# Interface changes in a minibinder against an Alkalicoccus SRPBCC protein

The target was an SRPBCC domain-containing protein from Alkalicoccus.

Target sequence: MSESLRRNNTKSREEGRNLIIERTFNVSKDMLFQIYSSSAHLEQWWGPRGWETTNYKFDFRPEGVWHYCMRCADESQGEFYGQEAWGKGIFKEIVENEKIVYTDMFSDKEGNMDDRFPSVLVTIMFKEADAGSVLHVYSEFPTKEDMQKLKDMGMVEGFTSQLDRLEEYLDEIS

Starting binder sequence: QRELTPEQRQLLRMVRALAEKMKESLSPEEIEAIRQAIRSLDEEELREAMQILVRLYLFFFFPR

Co-folded model of the target and the binder:
């Protein structure tokens, strides 16, 4: 059934200080990698639902800087509507169509990182599957306690929501 | 007692909105303590507090 085939199961598990998210998509792994490696594509789906992302720097190479702003464009989020948050990522490793590794952290508009919030090391792996691809996202936190606290507050649900947004975007451009 | 400025009231509303999204109830005593803390902030501290709240909001709802 078409609705059953589009129902994506986001799965989570823990491994040490890593939260691991897995999700199947109905596009090739090369296409999925392309979506992650393009500033223009990222701006269309990156961030929480209702927030718009603008990339100010997106240097997609090892040691390259990804500096971006998220602004809330959703009036239903009340006092957060119109608010901004800046992020700064640093790419660590890129293996075409297979893997992207980066760190990410809140920053100010000038790119000064906010060390009051934990830095996260993210590894994204793109795997071929019979009917498309599987995305594996490893998020490594400074401590297991940090990871568990965020998980208890809804981190997996937030991941699922963001990946739903990616799926919607892939549907739109297909 | 002195009324909060519009900006101080905005910060208080942001704190309450974040608590609601985290499904936390704030007692009248807690609300009053937060109000007094906000009343003591100068303009620069107020702006910084608002930025921290925005980052907390995103931190809980935009995992990396």
């Amino acid at each position: 059934m078409s609705e059953s085939l589009r129902r994506n199961n986001t799965k989570s598990r823990e491994e040490g200080r890593n939260l691991i998210i897995e999700r199947t998509f109905n596009v090739s792994k090369d296409m999925l990698f392309q979506i992650y490696s393009s500033s223009a594509h990222l701006e269309q789906w990156w961030g929480p639902r209702g927030w718009e992302t603008t990339n100010y720097k997106f240097d997609f190479r090892p040691e390259g800087v990804w500096h971006y702003c998220m602004r809330c464009a959703d009036e239903s989020q009340g006092e957060f509507y119109g608010q901004e948050a800046w992020g700064k990522g640093i790419f660590k490793e890129i293996v075409e169509n297979e893997k992207i590794v980066y760190t990410d952290m809140f920053s100010d508009k000038e790119g000064n990182m906010d060390d009051r919030f934990p830095s996260v090391l993210v590894t994204i792996m793109f795997k071929e599957a019979d009917a498309g691809s599987v995305l594996h996202v490893y998020s490594e936190f400074p401590t297991k306690e940090d990871m568990q606290k965020l998980k208890d507050m809804g981190m997996v649900e937030g991941f699922t929501s963001q990946l739903d947004r990616l799926e919607e975007y892939l549907d739109e451009i297909s | 007692q002195r009324e909060l400025t519009p900006e101080q009231r905005q910060l208080l509303r942001m704190v309450r909105a974040l608590a609601e999204k985290m499904k936390e109830s704030l007692s009248p005593e807690e609300i009053e303590a937060i109000r007094q803390a906000i009343r003591s902030l100068d303009e620069e501290e107020l702006r910084e507090a608002m930025q921290i709240l925005v980052r907390l909001y995103l931190f809980f709802f935009f995992p990396r």

All structures and effects on binding were predicted computationally, not determined by experiment.

## The binder's third helix and C-terminal tail

The first variant was Y57A+F62E. Binder Y57, in helix 3, had touched target W51 and F80 and hydrogen-bonded to Q77, while F62, in the binder's tail, lay against target W46, G47, P48, M70 and Q162. Predicted binding moved downward, and the starting design remained the parent sequence. A57 reached only target F80, and E62 merely grazed target E157. Lost aromatic packing, the missing hydrogen bond and a charge ill suited to a largely nonpolar patch may all have contributed.

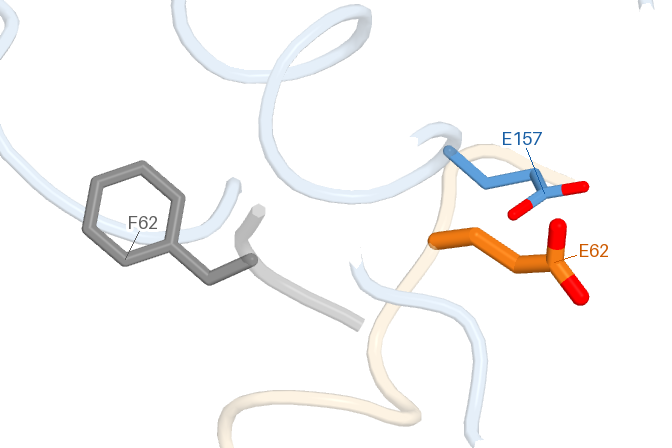
F62E near target E157, with the old binder overlaid on the new pose, the old side chain gray, the new one orange and target residues blue. Here and below, any dashes link polar atoms that lie close in one sampled model; the text follows the consensus of the predictions, so the two can differ.

F62M+R64Q changed the same phenylalanine and the binder's terminal arginine, which had formed a salt bridge with target D104, hydrogen-bonded to Y68 and S139, and touched V120. The modelled grip was kept about as it was, and neither change was retained. M62 lay against target P48, E157, G158 and S161, whereas Q64 found no lasting partner. The contacts did not explain why losing the arginine's interactions cost so little.

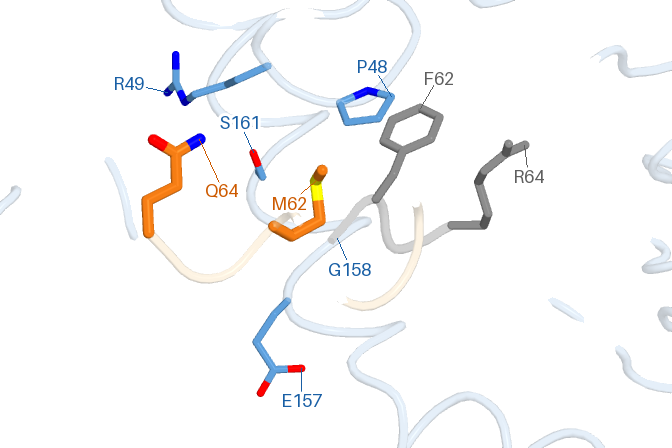
F62M+R64Q with target P48, R49, E157, G158 and S161, the old binder superimposed on the new pose.

E44D+L53I+F62H combined another replacement of F62 with changes at binder E44, which had no stable target contact, and L53, which brushed target F80. In predicted binding, the variant paralleled the parent sequence, which was kept. H62 preserved most of the old packing and hydrogen-bonded to target W46 and Q162, while I53 settled against target F80. A polar ring could apparently occupy this site when it found hydrogen-bond partners.

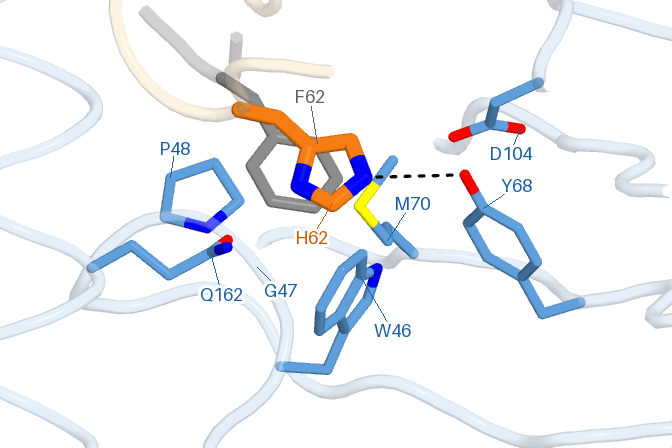
F62H among target W46, G47, P48, M70 and Q162.

I52Y+Y57R+R64Y replaced binder I52, which had rested on target R116, along with the binder's partners for target Q77 and D104. Computed binding showed no clear shift, so the parent sequence stayed. Y52 added contact with target F117, and Y64 met target V120 and F141. R57 lost target W51 but still touched F80 and hydrogen-bonded to Q77, suggesting that a long donor could do part of the tyrosine's work.

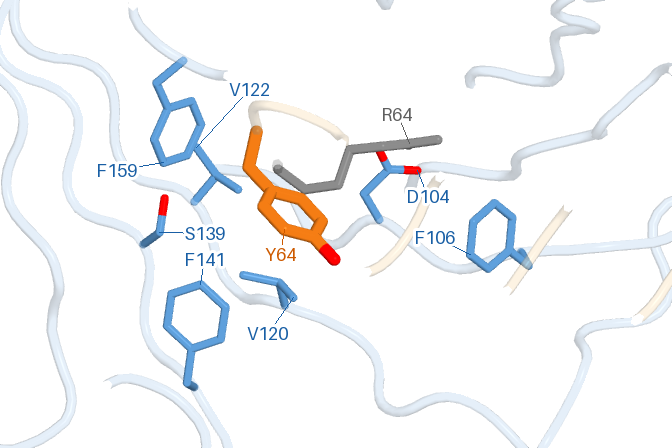
R64Y beside target D104, F106, V120 and F141.

In R55K+R64F, the arginine paired with target D104 changed together with binder R55. That helix 3 residue had lain across target F106 and F117, paired with D114 and hydrogen-bonded to the S107 backbone, close to the like-charged R116. The predicted grip tightened, and this variant became the parent sequence. K55 kept these interactions except the hydrogen bond, and F64 rested on target D104 and V120. Nonpolar packing may have offset the lost polar bonds, but neither change could be credited alone.

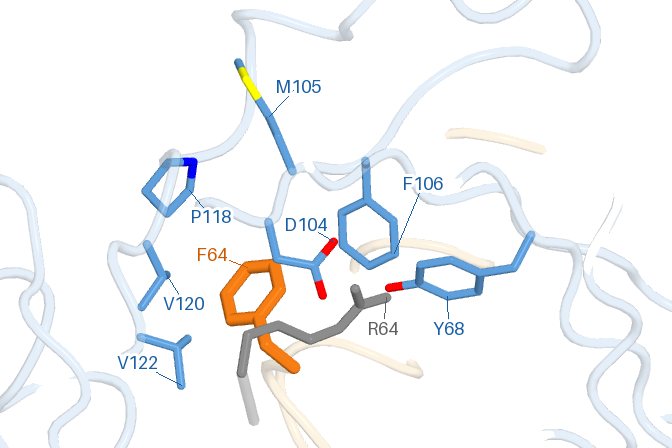
R64F beside target Y68, D104, F106 and V120.

E48F+P63D altered binder E48, in helix 3, which had formed a salt bridge with target R116, and the tail's P63, which touched target M155. The variant was predicted to underperform the parent sequence and was dropped. F48 only skimmed target R116, and D63 had no persistent contact. Losing the charge pair, or exchanging a rigid, nonpolar proline for an acid, could account for the decline.

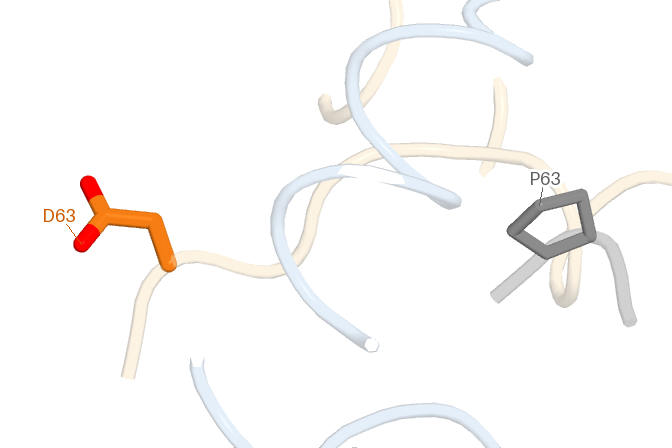
P63D, with the old binder overlaid on the new pose and no target residue near enough to be drawn.

## The binder's first helix and the target surface around M153

M22A+F59M changed binder M22, in helix 1, which by then had no stable target contact, and F59, in helix 3, which touched target F106, P118 and L150. Predicted binding moved upward, and both changes entered the parent sequence. M59 lay against target F106, F117 and L150, while A22 made no lasting contact. Flexible methionine may have fitted this hydrophobic patch better than a ring, although its effect was not isolated.

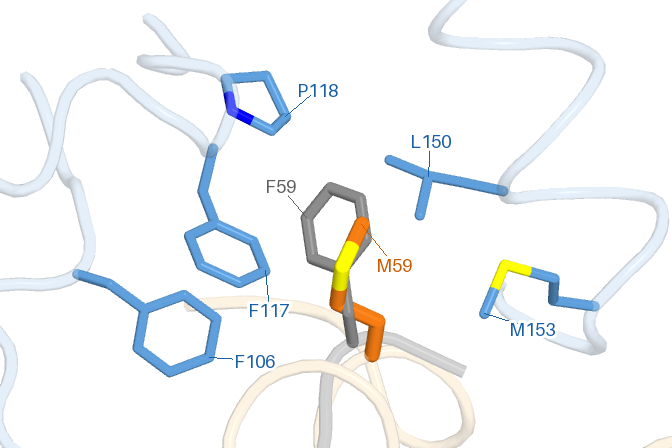
F59M among target F106, F117, P118, L150 and M153.

The binder was next altered by R13H+F60Q+F62Q. R13, in helix 1, had formed a salt bridge with target E79, F60 in helix 3 had touched target M153, and F62 lacked a steady partner in this parent's model. The computed grip loosened, and the changes were discarded. H13 still touched target E79 but without the salt bridge, Q60 stayed on target M153, and Q62 met target P48. The lost charge pair was a plausible cause, as was placing a polar amide against methionine.

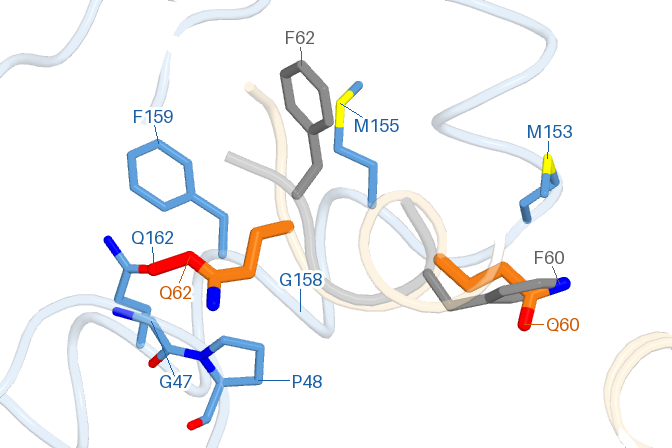
F62Q and F60Q with target G47, P48, M153 and Q162.

M14Q+L56F replaced binder M14, in helix 1, and L56, in helix 3, which had rested on target F80 and F117, respectively. The variant's predicted binding fell far below that of the parent sequence, which was kept. Q14 hydrogen-bonded to the target E79 backbone, and F56 moved to target M153. Binder K21 replaced R13 as the salt-bridge partner of target E79, and binder Y57 lost its bond to target Q77. These shifts suggested a wider rearrangement for which the new contacts did not compensate.

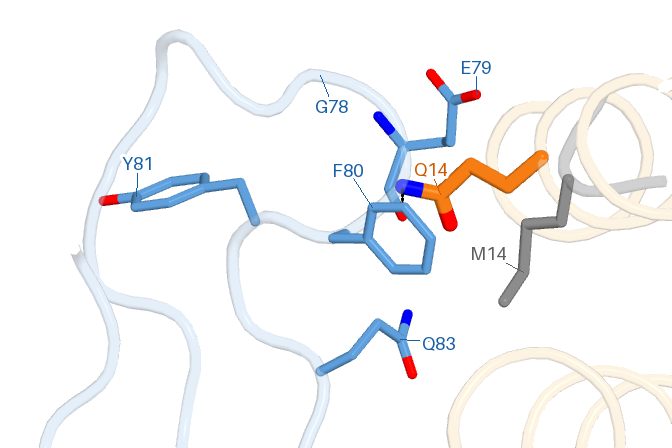
M14Q beside target E79, F80 and Q83.

Y57F+F60I+F64R removed the binder hydroxyl bonded to target Q77 and replaced the rings touching target M153 and F106. The direction of modelled binding was downward, and the variant was set aside. F57 still contacted target W51 and F80, I60 touched target M153 and G154, and R64 regained target Y68 and D104. With the ring packing at binder position 57 intact, the missing hydrogen bond was a likely contributor, though the other changes could have shared responsibility.

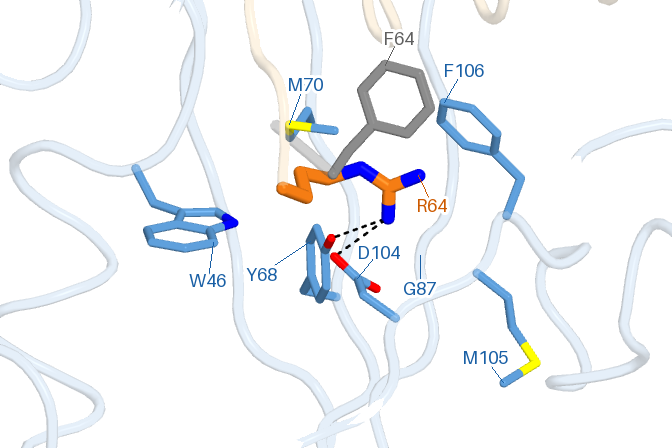
F64R near target Y68, D104 and F106.

R13E+L56V+F60I reversed the binder charge paired with target E79 and shortened the side chains on target F117 and M153. The predicted hold weakened, leaving the parent sequence in place. V56 and I60 kept those partners, but E13 scarcely reached target E79. Replacing an attraction with repulsion between acids offered the simplest explanation.

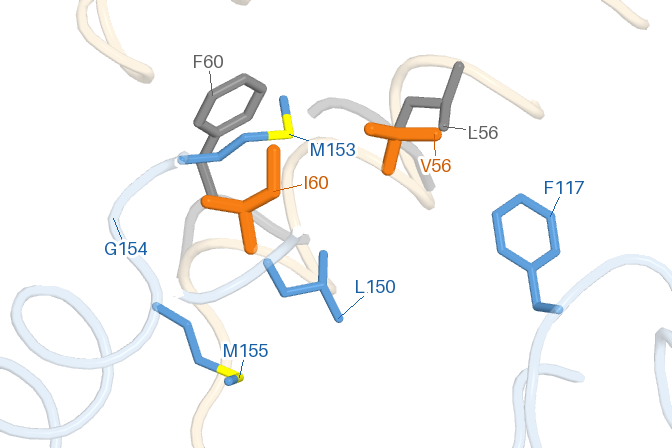
F60I and L56V with target F117, L150 and M153.

R13N+M14Q+F64Y changed the helix 1 residues that had engaged target E79 and F80, plus the terminal ring on target F106. The variant was computed to underperform the parent sequence by a wide margin and was not retained. N13 hardly touched target E79, Q14 bonded to that residue's backbone while still touching F80, and Y64 lay on target D104 and V120. Neutral amides seemed poor substitutes for the charge and hydrophobic surface of helix 1.

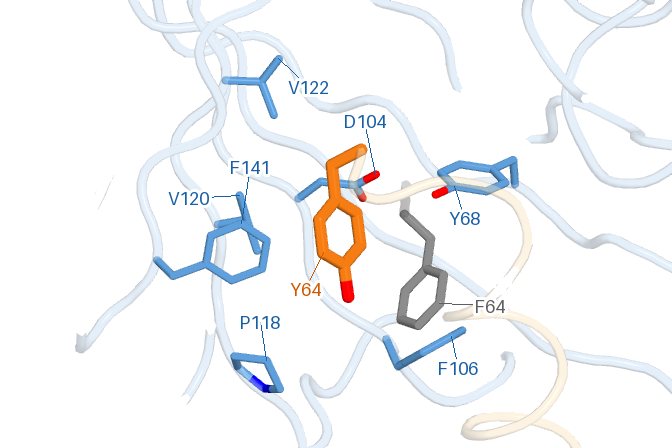
F64Y near target D104, F106, P118 and V120.

## The target surfaces around W51 and F106

L53M+F60Y+F61I changed three helix 3 residues: L53 had grazed target F80, F60 had touched target M153, and F61 had touched target P48. Predicted binding shifted upward, making this the parent sequence. M53 and Y60 kept the same partners, while I61 reached target W51 as well as P48. Binder Q10 also gained a hydrogen bond to the target E79 backbone, and binder M14 added target E79 and Q83. A better fit of the branched isoleucine and closer seating of helix 1 may have helped, but the changes were not tested separately.

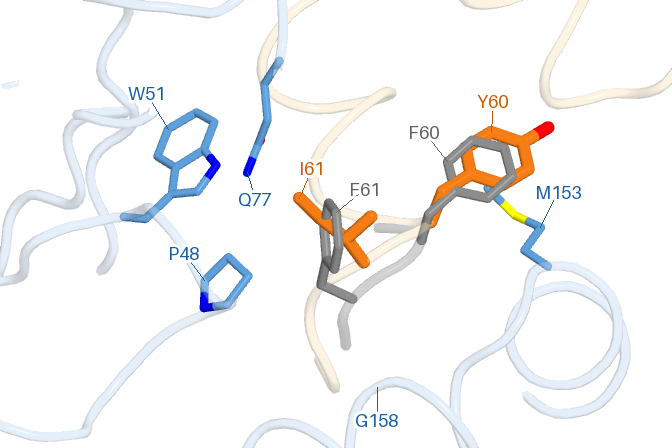
F61I and F60Y with target P48, W51 and M153.

Y57K+F64W replaced the binder tyrosine on target W51, F80 and Q77, and the terminal phenylalanine, now against target D104, M105, F106, P118 and V120. The modelled grip loosened, and neither change was kept. W64 retained most of that packing and reached target F141, but K57 held only target F80, and binder I61 lost target W51. The losses around position 57 therefore seemed the likelier cause.

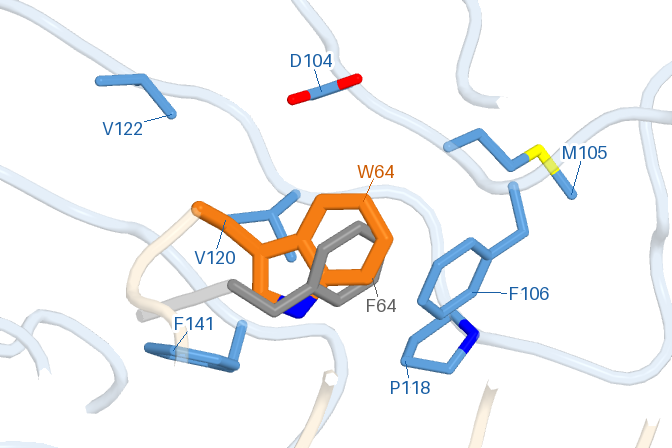
F64W among target D104, M105, F106, V120 and F141.

K55R+L56W altered binder K55, which had engaged target F106, F117 and D114, and its neighbour L56, also on target F117. The variant roughly matched the parent sequence in predicted binding and was not adopted. R55 recovered the hydrogen bond to the target S107 backbone, and W56 extended to target K149 and M153. The added contacts brought no evident benefit, and either positive residue appeared workable opposite target D114.

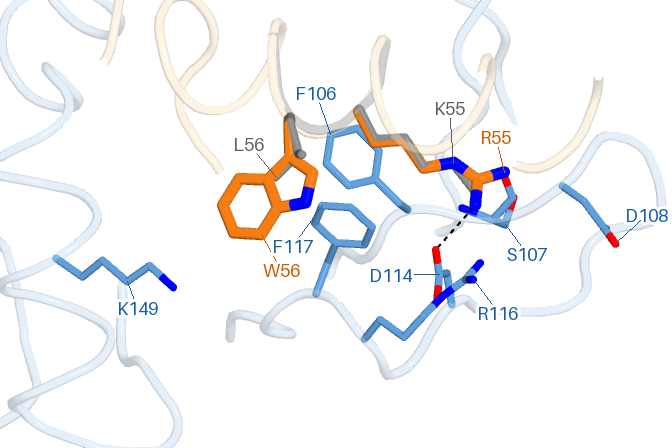
K55R+L56W with target F106, S107, D114, F117 and K149.

E48Q+Y57V+F62N changed the binder's partner for target R116, its tyrosine on target W51, F80 and Q77, and its ring on target W46, G47, P48 and M70. Computed binding moved steeply downward, and the parent sequence stood. Q48 had no stable partner, V57 touched only target F80, and N62 kept only target G47 and P48. Weakening several separate anchors at once probably explained the size of the loss.

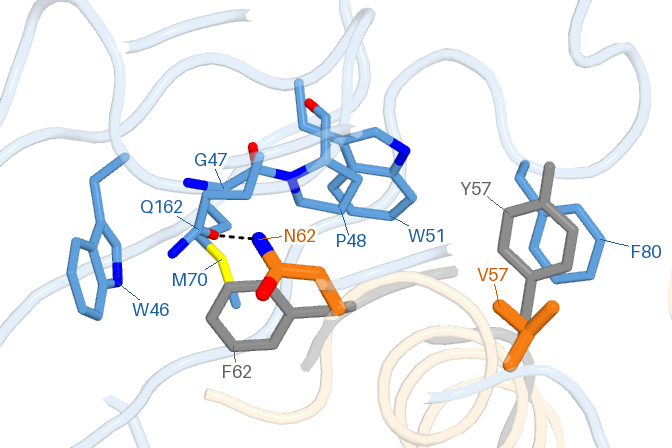
F62N and Y57V with target W46, G47, P48, W51 and F80.

V54I+Y57N+P63V replaced that tyrosine again, together with binder V54, on target W51 and Q83, and P63, on target G158, F159 and Q162. The predicted grip slackened, and the variant was dropped. I54 touched target F80 and Q83, N57 only target F80, and V63 target M155. Asparagine was presumably too short to reach target Q77, and losing proline may have made the tail more mobile.

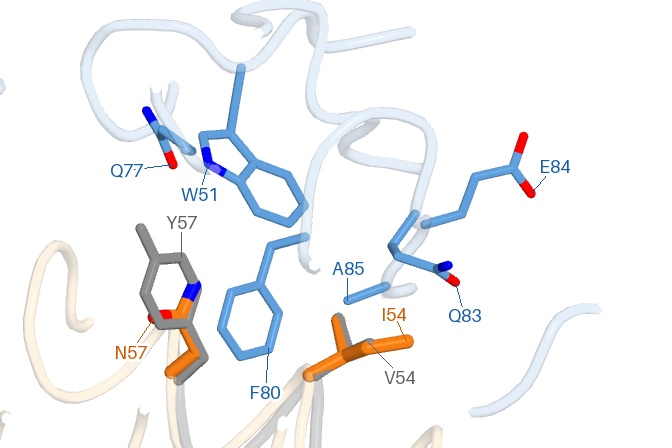
V54I and Y57N near target W51, Q77, F80 and Q83.

Y60F+F64R restored the starting residues at the binder positions touching target M153 and the target surface around D104 and V120. Expected binding paralleled that of the parent sequence, which was retained. F60 stayed on target M153, while R64 formed a salt bridge with target D104, hydrogen-bonded to the D104 and P118 backbones, and touched V120 and F141. Polar bonding and aromatic packing appeared to be comparable options for the terminus in this background.

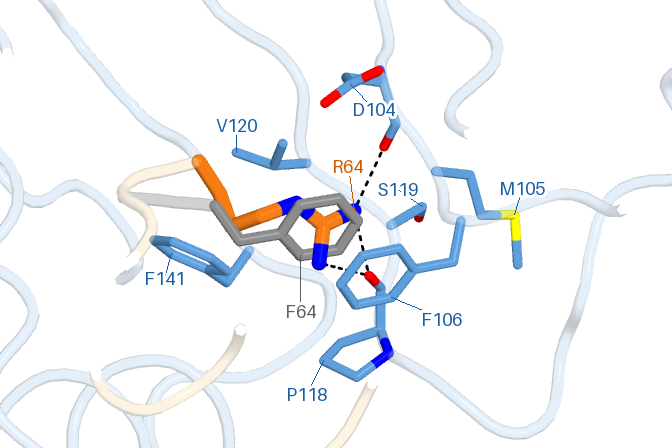
F64R among target D104, P118, V120 and F141.

## The whole interface

The best design carried M22A+L53M+R55K+F59M+F60Y+F61I+R64F. It was predicted to bind far better than the starting design, and its interface was modelled with confidence.

Final binder sequence: QRELTPEQRQLLRMVRALAEKAKESLSPEEIEAIRQAIRSLDEEELREAMQIMVKLYLMYIFPF

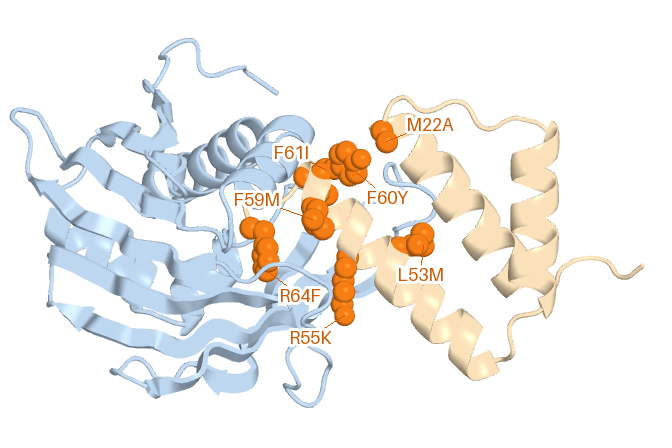
The whole final complex, with the target pale blue, the binder pale orange and side chains that differ from the start shown as orange spheres.

Because every variant combined changes, preferences at single positions remained inferences. The predictions favored a hydrophobic face on binder helix 3, with V54, L58 and I61 toward the target's P48 and W51 region, and L56, M59 and an aromatic residue at 60 toward target F117, L150 and M153. Binder L58 was never varied. Position 57 favored tyrosine, which combined ring packing with a hydrogen bond to target Q77. Its only replacement without a predicted loss was arginine, which kept that bond.

Around this face, the predictions favored complementary charges: binder R13 opposite target E79, binder E48 opposite target R116, and lysine or arginine at binder position 55 opposite target D114. They also favored binder M14 against target F80 and proline at binder position 63. The rest of the tail was more permissive, accepting phenylalanine, histidine or methionine at 62 and phenylalanine or arginine at 64, depending on the accompanying changes. The binder changes to avoid, on these predictions, were removing the native charge at 13 or 48, placing glutamine at 14, replacing P63, putting an acid or amide at 62, and giving up the hydrogen bond at 57.